The binder, an antibody Fv, covered a surface formed by a helix, an adjoining loop and a strand of a BON domain-containing protein from Chitinophagaceae. A structure prediction model produced all structures and binding outcomes described here, and none was measured.

Target sequence: MAKLDEKDAARLRAHEDQKIEQEINRKLSAVMAWDTSDIQITIHDGTVLLEGTVADTKAAEQTVLVVFTVRGVRKIENKIRIRRERMASTVSRSDSDFTSMSDEDQEKDKDE

Starting design: VH: QVQLQESGPGLVKPSETLSLTCTVSGYSNSGVYIYNWIRQPFGKGLEWMGYILAFGITQFNPSLKNRVTISRDTSKNQFSLKLSSVTAADTAVYYCARTSITSPENYWGQGTTVTVSS VL: DIQMTQSPSSLSASVGDRVTITCRASQDIYDQLNWYQQKPGKAPKLLIYYADELLSGVPSRFSGSGSGTDYTFTISSLQPEDIATYFCQQYSPDSVTFGGGTKLEIK

Here is the predicted structure of the unmutated complex.
């Protein structure tokens, strides 16, 4: 087993994370059934943090499943929020209109 | 706390279909779950039979693929196993288990013994 | 399919001994490996997930290590209550495979 100094080990981990990120982005960009364009991905040492917004809980769960299929992912932390669609006429959106998958009580009432 | 409970007949005749149901109860945080069936012949190792995910996605142990069906009834918080054309080799303790994609949650039922015998 | 070869199949050790159990996967499993403890008549209990992460409430004498295809489970100082059968388990989106198990006994 080759011994890696701390700097070389960090570079290898970063390279592996970069490959995982590329594959996640490739798979999410190929999704046709729900809007993935506001999903933000942060990866460190195989741990994937998912942030951003999707239209409903189904889309959030499907996004997590897509990431689950990527080899090399160690853990998935899901912080995706549920975004309400526009109201009729003119309505200003605020951050309080966003919900997340991890807030199950807020998300159970509606899927859009 | 989440609990899983297997139910179904403890005795099944050869060539028939083994049918089990797992009922999931208790509060769960939001998450993406994997619903598994695992079996263990007495005094032997664990054999994963298959799982079902959200939206009906399934995977099965290739050695059992032609005999196993797993289904889910979300309205009853249940998932079920059917194993067709059973023989004495299918005598085992059957476990259901729920795991999470996004956390270390790992809940097992207590297990139910199914004996295949005339 | 991913094969898991666990060794040894049985092990006898004294209280206080360091115990080591190994699992070898037929291909890289990217640290997606659990270690379970199973006592007679009971369902398996998760001890370690993601190869080296100790589940909350599990005593620190238990540890896991390894990467790629080679994984190791260690009890640093064997206690009487550690008598059980131990299993590794790989978990990939395509399949789940258990090792054959290691029956651990006290001399």
């Amino acid at each position: 087993m080759a011994k890696l100094d701390e700097k070389d080990a960090a570079r290898l981990r970063a390279h592996e994370d970069q490959k995982i990120e590329q594959e996640i982005n490739r798979k999410l960009s190929a999704v046709m059934a729900w809007d993935t364009s506001d999903i933000q991905i942060t990866i460190h040492d195989g741990t994937v943090l998912l942030e951003g917004t999707v239209a409903d809980t189904k889309a959030a769960e499907q996004t997590v499943l897509v990431v689950f299929t990527v080899r090399g992912v160690r853990k998935i932390e899901n912080k995706i929020r549920i975004r309400r669609e526009r109201m009729a006429s003119t309505v200003s959106r605020s951050d309080s209109d966003f919900t997340s998958m991890s807030d199950e009580d807020q998300e159970k009432d509606k899927d859009e | 706390q989440v609990q899983l409970q297997e139910s179904g007949p403890g005795l099944v005749k050869p060539s028939e279909t083994l049918s089990l149901t797992c009922t999931v109860s208790g509060y769960s945080n939001s998450g993406v779950y994997i619903y598994n069936w695992i079996r263990q012949p007495f005094g032997k190792g664990l054999e994963w039979m298959g799982y079902i995910l959200a939206f009906g996605i399934t995977q099965f142990n290739p050695s059992l693929k032609n005999r196993v069906t797993i289904s889910r009834d979300t309205s009853k918080n249940q998932f079920s196993l059917k194993l067709s054309s059973v023989t004495a080799a299918d005598t085992a303790v059957y476990y259901c288990a729920r795991t999470s994609i996004t956390s270390p949650e790992n809940y097992w039922g207590q297990g139910t013994t199914v004996t295949v015998s005339s | 399919d991913i094969q898991m070869t666990q060794s040894p199949s049985s092990l006898s050790a004294s209280v206080g001994d360091r115990v080591t159990i190994t699992c070898r996967a037929s291909q890289d499993i990217y640290d997606q490996l659990n270690w379970y403890q199973q006592k007679p008549g009971k369902a398996p209990k998760l001890l370690i997930y993601y190869a080296d992460e100790l589940l909350s409430g599990v005593p620190s004498r238990f540890s896991g290590s390894g990467s790629g295809t080679d994984y190791t489970f260690t009890i640093s100082s064997l206690q009487p209550e550690d008598i059980a059968t131990y299993f590794c388990q790989q978990y990939s989106p395509d399949s789940v495979t258990f090792g054959g198990g290691t029956k651990l006994e006290i001399k």

Binder residues are marked HC (heavy chain) or LC (light chain) and numbered sequentially along each chain, not by an antibody scheme. Unmarked residues belong to the target. Initially, the HC lay mainly against Val64, Leu65 and Phe68 on the helix, while the LC reached Phe68, Thr69 and the largely basic stretch from Arg71 to Lys75. Each trial modified the best design so far and was compared with it.

Trial 1 changed HC tyrosine 51 to phenylalanine and LC tyrosine 30 to lysine. The former had grazed Phe68, and the latter had rested on Arg71 and Gly72. Predicted binding was essentially unchanged, and neither change was kept. The lysine traded Arg71 packing for a salt bridge with Glu16, possibly an even exchange.

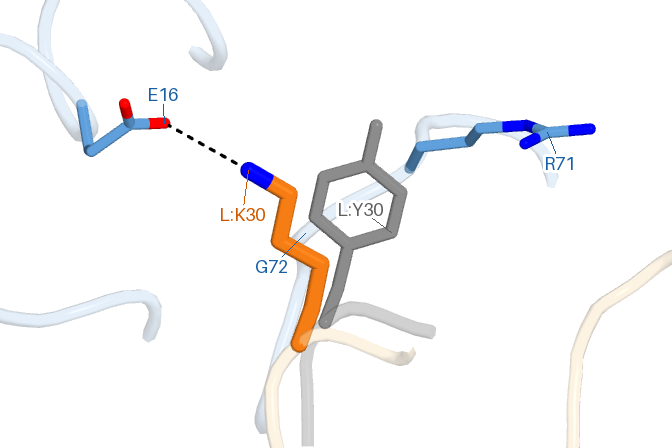
LC tyrosine 30 (gray) to lysine (orange), with target Glu16, Arg71 and Gly72 (blue). Only one of the repeated predictions is pictured each time, with dashes for its possible hydrogen bonds; the description keeps to bonds found in a majority of the models.

Trial 2 combined HC serine 30 to lysine, at a site without steady contact, with LC proline 93 to methionine, where proline met Phe68 and Thr69. The variant ranked lower and was dropped. Methionine retained only Thr69, and HC Ile101 lost Val64, suggesting a looser hold on the helix.

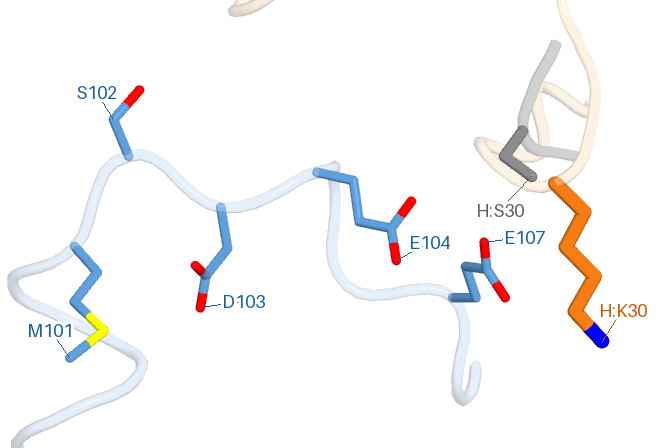
HC serine 30 to lysine, with target Met101 to Glu104 and Glu107.

Trial 3 changed HC asparagine 29 to aspartate and HC threonine 102 to tyrosine. Only the threonine had a steady partner, Ile76. Predicted binding was weaker, and the pair was discarded. Tyrosine reached Val64 and hydrogen-bonded to Asn78, but its bulk may have displaced the binder, which lost contacts with Ile76, Glu61 and Val73.

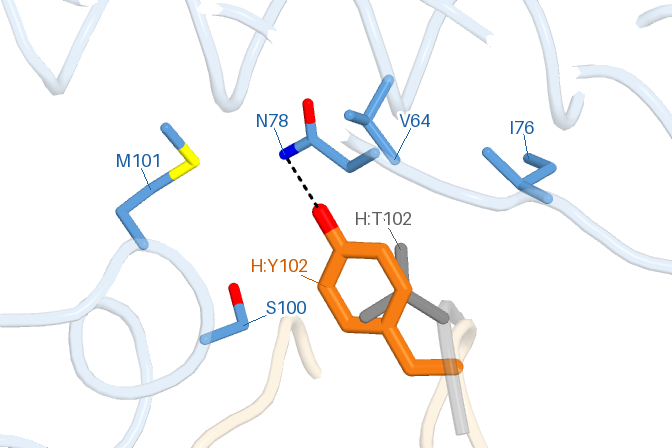
HC threonine 102 to tyrosine, near Val64, Ile76 and Asn78.

Trial 4 changed LC tyrosine 49 to asparagine, at a framework site brushing Lys75, and LC aspartate 94 to serine, at one without steady contact. The pair was predicted to be neutral and was not retained. Neither new residue engaged the target, consistent with peripheral roles.

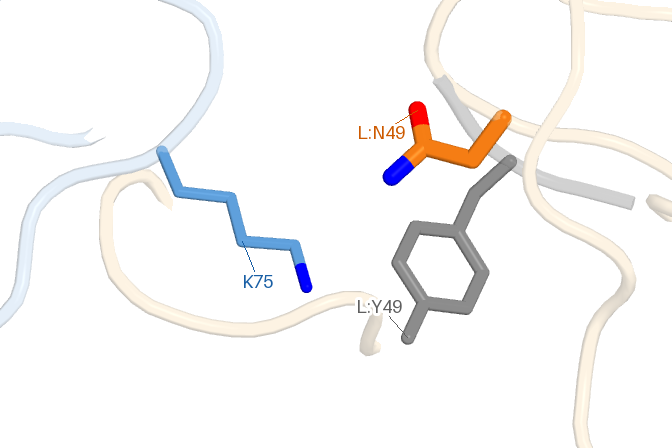
LC tyrosine 49 to asparagine, beside Lys75.

Trial 5 paired HC alanine 54 to valine with LC proline 93 to tyrosine. Alanine had skimmed Leu65, while proline lay against Phe68 and Thr69. Predicted binding was improved, and both changes were carried forward. Tyrosine kept both partners, plausibly offering them a broader face, and valine brushed Glu61. The binder shifted so that LC Asp31 replaced LC Tyr50 in packing against Arg74.

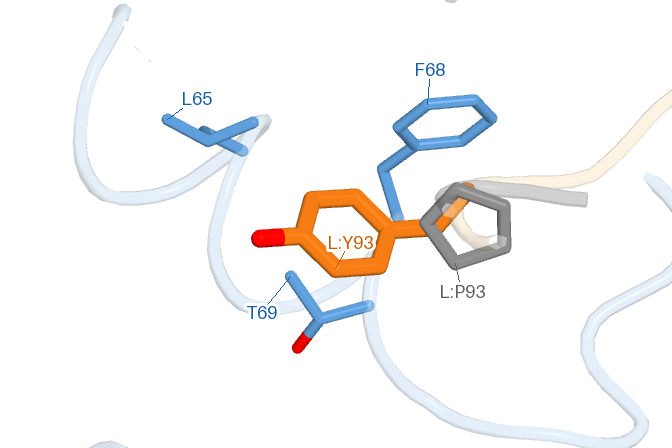
LC proline 93 to tyrosine, with Leu65, Phe68 and Thr69.

Trial 6 changed HC tyrosine 35 to serine and LC serine 92 to alanine, residues that had only grazed Glu112 and Phe68, respectively. The variant ranked far lower and was rejected, with no reliable binding arrangement. Such light contacts did not explain this, although the tyrosine may have supported the antibody's own structure.

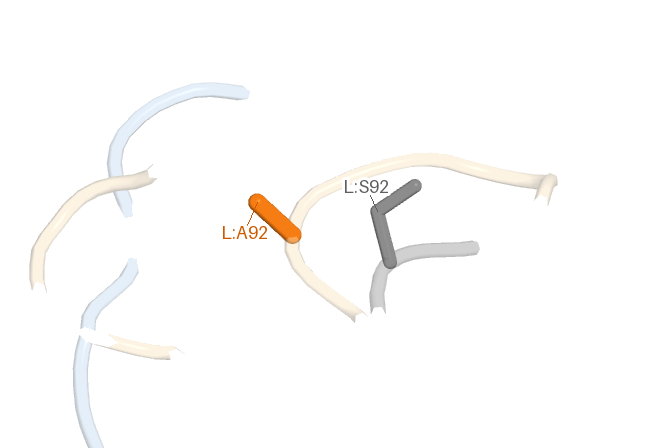
LC serine 92 to alanine, overlaid on the earlier pose, with no target residue close enough to show.

In trial 7, HC glutamate 105 to aspartate and LC leucine 55 to lysine altered two sites without steady target contact. The changes were predicted to be beneficial and were adopted. Neither new residue gained a partner, and a salt bridge between LC Asp94 and Arg71 disappeared as the binder moved, so the contacts left the gain unexplained.

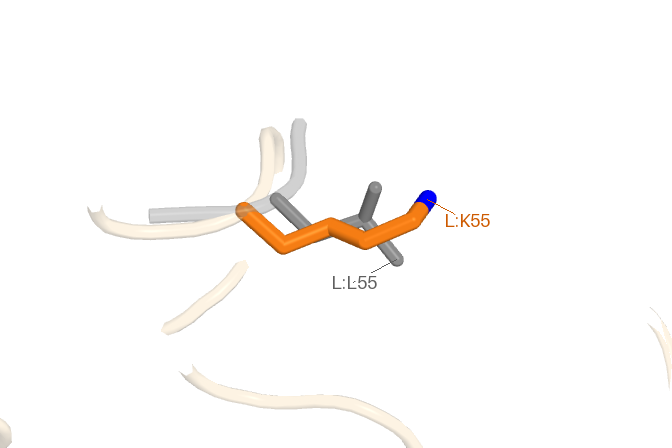
LC leucine 55 to lysine, with no target residue close enough to show.

Trial 8 changed HC leucine 53 to isoleucine, at the edge of Leu65, and HC proline 104 to serine, which had no steady partner. Predicted binding was greatly reduced, and the variant was abandoned. It could not be placed reliably on the target, perhaps because earlier side-chain branching or the loss of a rigid proline disturbed a loop.

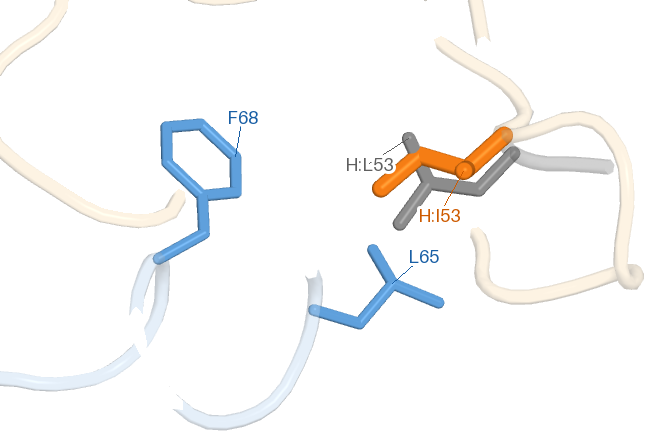
HC leucine 53 to isoleucine, overlaid on the earlier pose near Leu65 and Phe68.

Trial 9 made the changes HC asparagine 29 to glycine and HC isoleucine 101 to leucine. Asparagine had no stable contact, whereas isoleucine sat against Val64 and Phe68. The variant ranked lower and was set aside. Leucine kept both partners, so a subtler misfit or added flexibility from glycine may have been responsible.

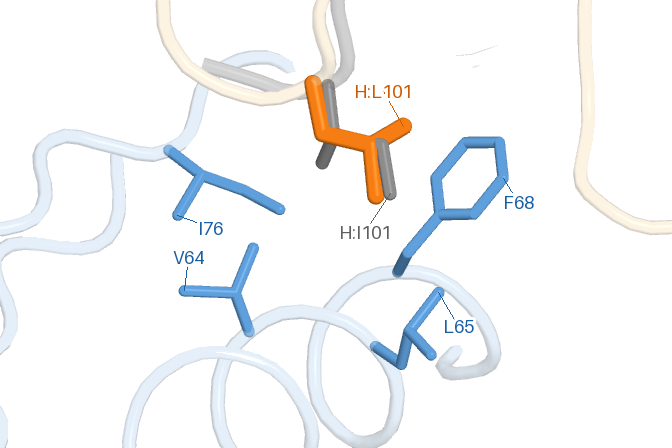
HC isoleucine 101 to leucine, among Val64, Leu65, Phe68 and Ile76.

Trial 10 combined HC serine 30 to proline, HC proline 104 to serine and LC glutamine 32 to arginine. Only glutamine had a steady contact, a hydrogen bond to the Val73 backbone. Predicted binding was about the same, and nothing was carried forward. Arginine kept that bond and added packing and a backbone hydrogen bond at Phe68. The tolerance of HC Ser104 here made HC Ile53 the likelier cause in trial 8.

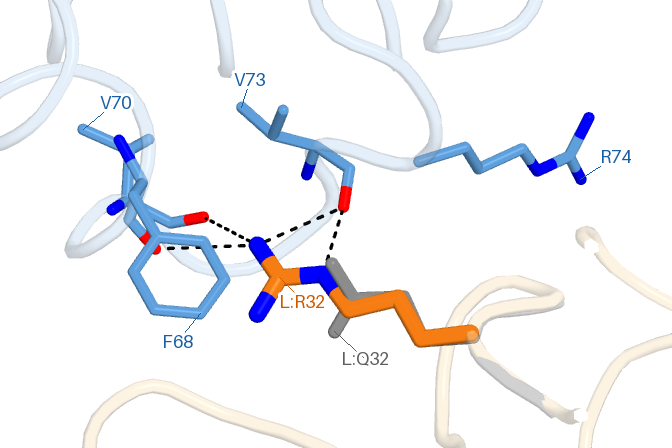
LC glutamine 32 to arginine, with Phe68, Val73 and Arg74, the old binder overlaid on the new pose.

Trial 11 changed LC tyrosine 30 to leucine, LC aspartate 31 to tryptophan and LC serine 92 to phenylalanine. These residues had, respectively, packed against Gly72, formed a salt bridge with Arg74 and grazed Phe68. The set was predicted to be strongly deleterious and was discarded. No dependable pose emerged, possibly because two large rings crowded sites that had held small residues.

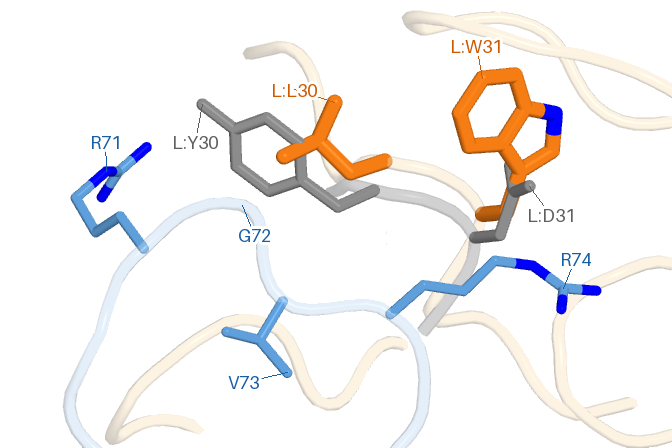
LC tyrosine 30 to leucine and LC aspartate 31 to tryptophan, overlaid on the earlier pose beside Arg71 to Arg74.

Trial 12 paired HC valine 54 to isoleucine, beside Glu61, with LC tyrosine 93 to valine, against Phe68 and Thr69. Predicted binding was much weaker, and neither was kept. Both new residues packed against those same partners, but HC Ile34 lost Phe68 and HC Phe55 lost Glu61, suggesting that the altered sizes unseated the binder from the helix.

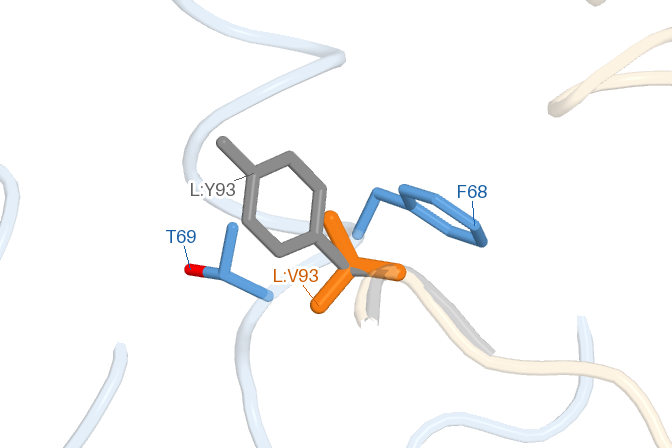
LC tyrosine 93 to valine, with Phe68 and Thr69, the old binder overlaid on the new pose.

Trial 13 changed HC serine 30 to tyrosine, at a site lacking steady contact, and LC tyrosine 93 to serine, again facing Phe68 and Thr69. The variant ranked lower and was dropped. The new tyrosine reached target Asp105. Serine still met both helix residues but probably covered less of them.

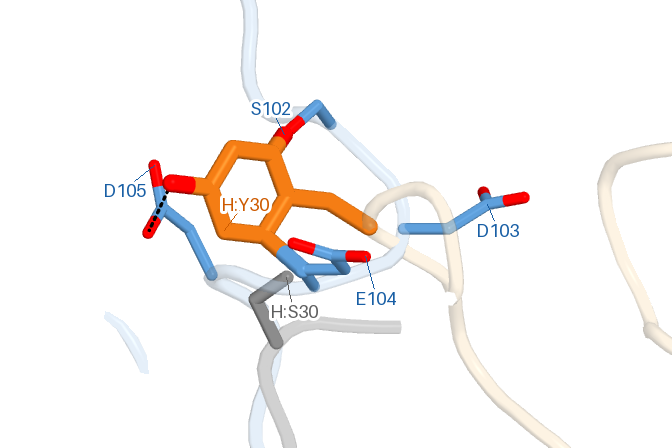
HC serine 30 to tyrosine, near target Ser102 to Asp105, the old binder overlaid on the new pose.

Trial 14 combined HC serine 30 to proline, LC aspartate 31 to glycine and LC glutamine 32 to arginine. Serine had no steady partner, aspartate paired with Arg74, and glutamine bonded to the Val73 backbone. Predicted binding was stronger, and all three were retained. The salt bridge vanished, while arginine kept the backbone bond and packed against Arg74. Since the proline and arginine had brought no gain alongside HC Ser104 in trial 10, glycine may have helped by making room at Arg74.

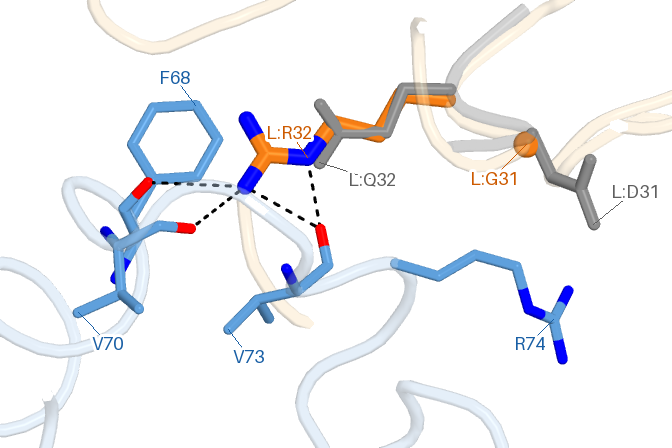
LC glutamine 32 to arginine and LC aspartate 31 to glycine, with Phe68, Val73 and Arg74.

Trial 15 changed LC tyrosine 30 to tryptophan, over Arg71 and Gly72, and LC arginine 32 to leucine, which had engaged Val73 and Arg74. The variant ranked far lower and was rejected. Tryptophan added contacts with Arg74, but HC Thr102 lost Val64. Leucine's side chain could not hydrogen-bond to the Val73 backbone, a plausible cost.

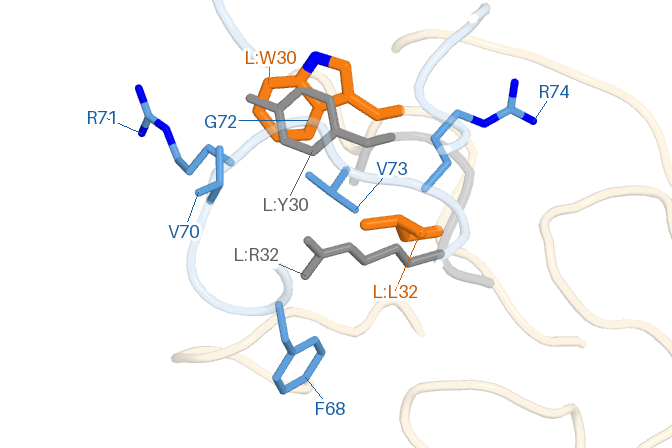
LC tyrosine 30 to tryptophan and LC arginine 32 to leucine, with Phe68 and Val70 to Arg74.

Trial 16 combined HC tyrosine 51 to alanine, LC tyrosine 30 to tryptophan and LC tyrosine 91 to valine. The first had brushed Phe68, the second covered Arg71 and Gly72, and the third grazed Arg74. Predicted binding was reduced, and the set was not kept. Tryptophan preserved both contacts, alanine made none and valine brushed Phe68. Removing two rings may have weakened support for the binding loops.

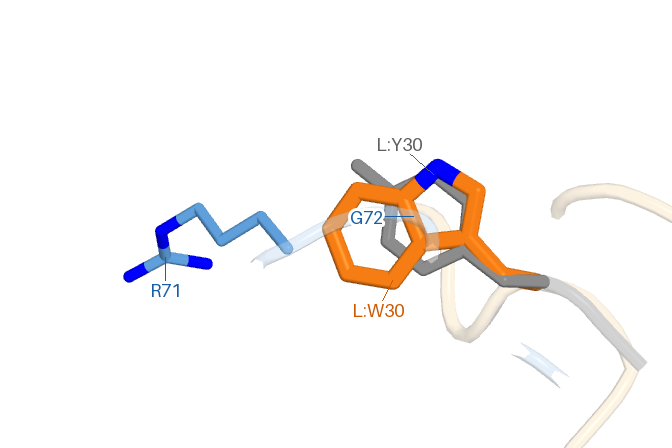
LC tyrosine 30 to tryptophan, with Arg71 and Gly72.

Trial 17 changed HC phenylalanine 55 to serine and LC tyrosine 93 to histidine. Phenylalanine had covered Lys58, Glu61 and Gln62, and tyrosine had spanned Leu65, Phe68 and Thr69. The pair was predicted to be deleterious and was discarded. Serine hydrogen-bonded to Glu61, histidine retained only Thr69, and Phe68 exchanged HC Ile34 for LC Arg32 and LC Tyr91. These new contacts apparently did not replace the lost aromatic packing.

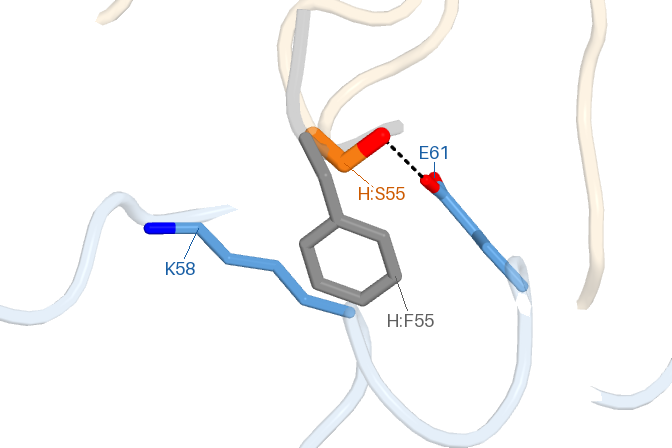
HC phenylalanine 55 to serine, with Lys58 and Glu61, the old binder overlaid on the new pose.

The best design overall came from trial 14 and ranked far higher than the start, with a confidently predicted interface. It carried HC Pro30, Val54 and Asp105, and LC Gly31, Arg32, Lys55 and Tyr93.

Final design: VH: QVQLQESGPGLVKPSETLSLTCTVSGYSNPGVYIYNWIRQPFGKGLEWMGYILVFGITQFNPSLKNRVTISRDTSKNQFSLKLSSVTAADTAVYYCARTSITSPDNYWGQGTTVTVSS VL: DIQMTQSPSSLSASVGDRVTITCRASQDIYGRLNWYQQKPGKAPKLLIYYADELKSGVPSRFSGSGSGTDYTFTISSLQPEDIATYFCQQYSYDSVTFGGGTKLEIK

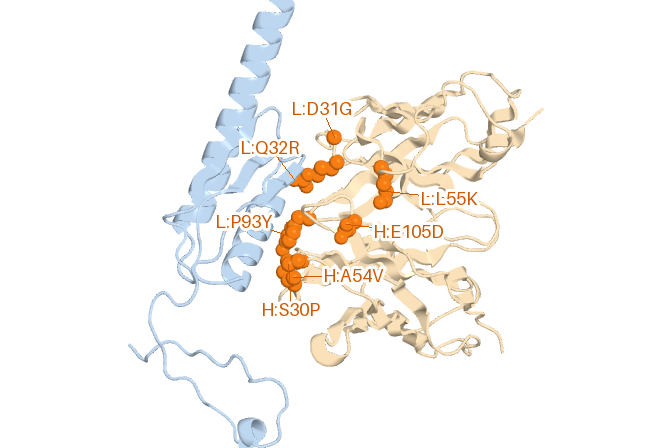
The final complex, with the target pale blue, the binder pale orange and side chains differing from the start as orange spheres.

Because changes were always made together, individual preferences remained inferences. Along the helix, the predictions favored nonpolar coverage: HC Val32, Ile34, Ile57 and Ile101 against Val64, Leu65 and Phe68, flanked by the rings of HC Phe55 and LC Tyr93. A compact HC Thr102 suited Val64, Ile76 and Asn78. At the loop and strand, they favored LC Tyr30 over Arg71 and Gly72, a small LC residue 31, and a hydrogen-bond donor such as LC Arg32 for the Val73 backbone. LC Gln27, Tyr50 and Glu53 supplied polar partners for Arg71, Arg74 and Lys75, respectively.

The predictions argued against smaller residues at HC 55 or LC 93, large rings at HC 102 or LC 31, and a nonpolar residue at LC 32. They also advised caution with lightly contacting residues such as HC Tyr35, HC Leu53 and LC Ser92, and against trading established helix packing for an extra hydrogen bond.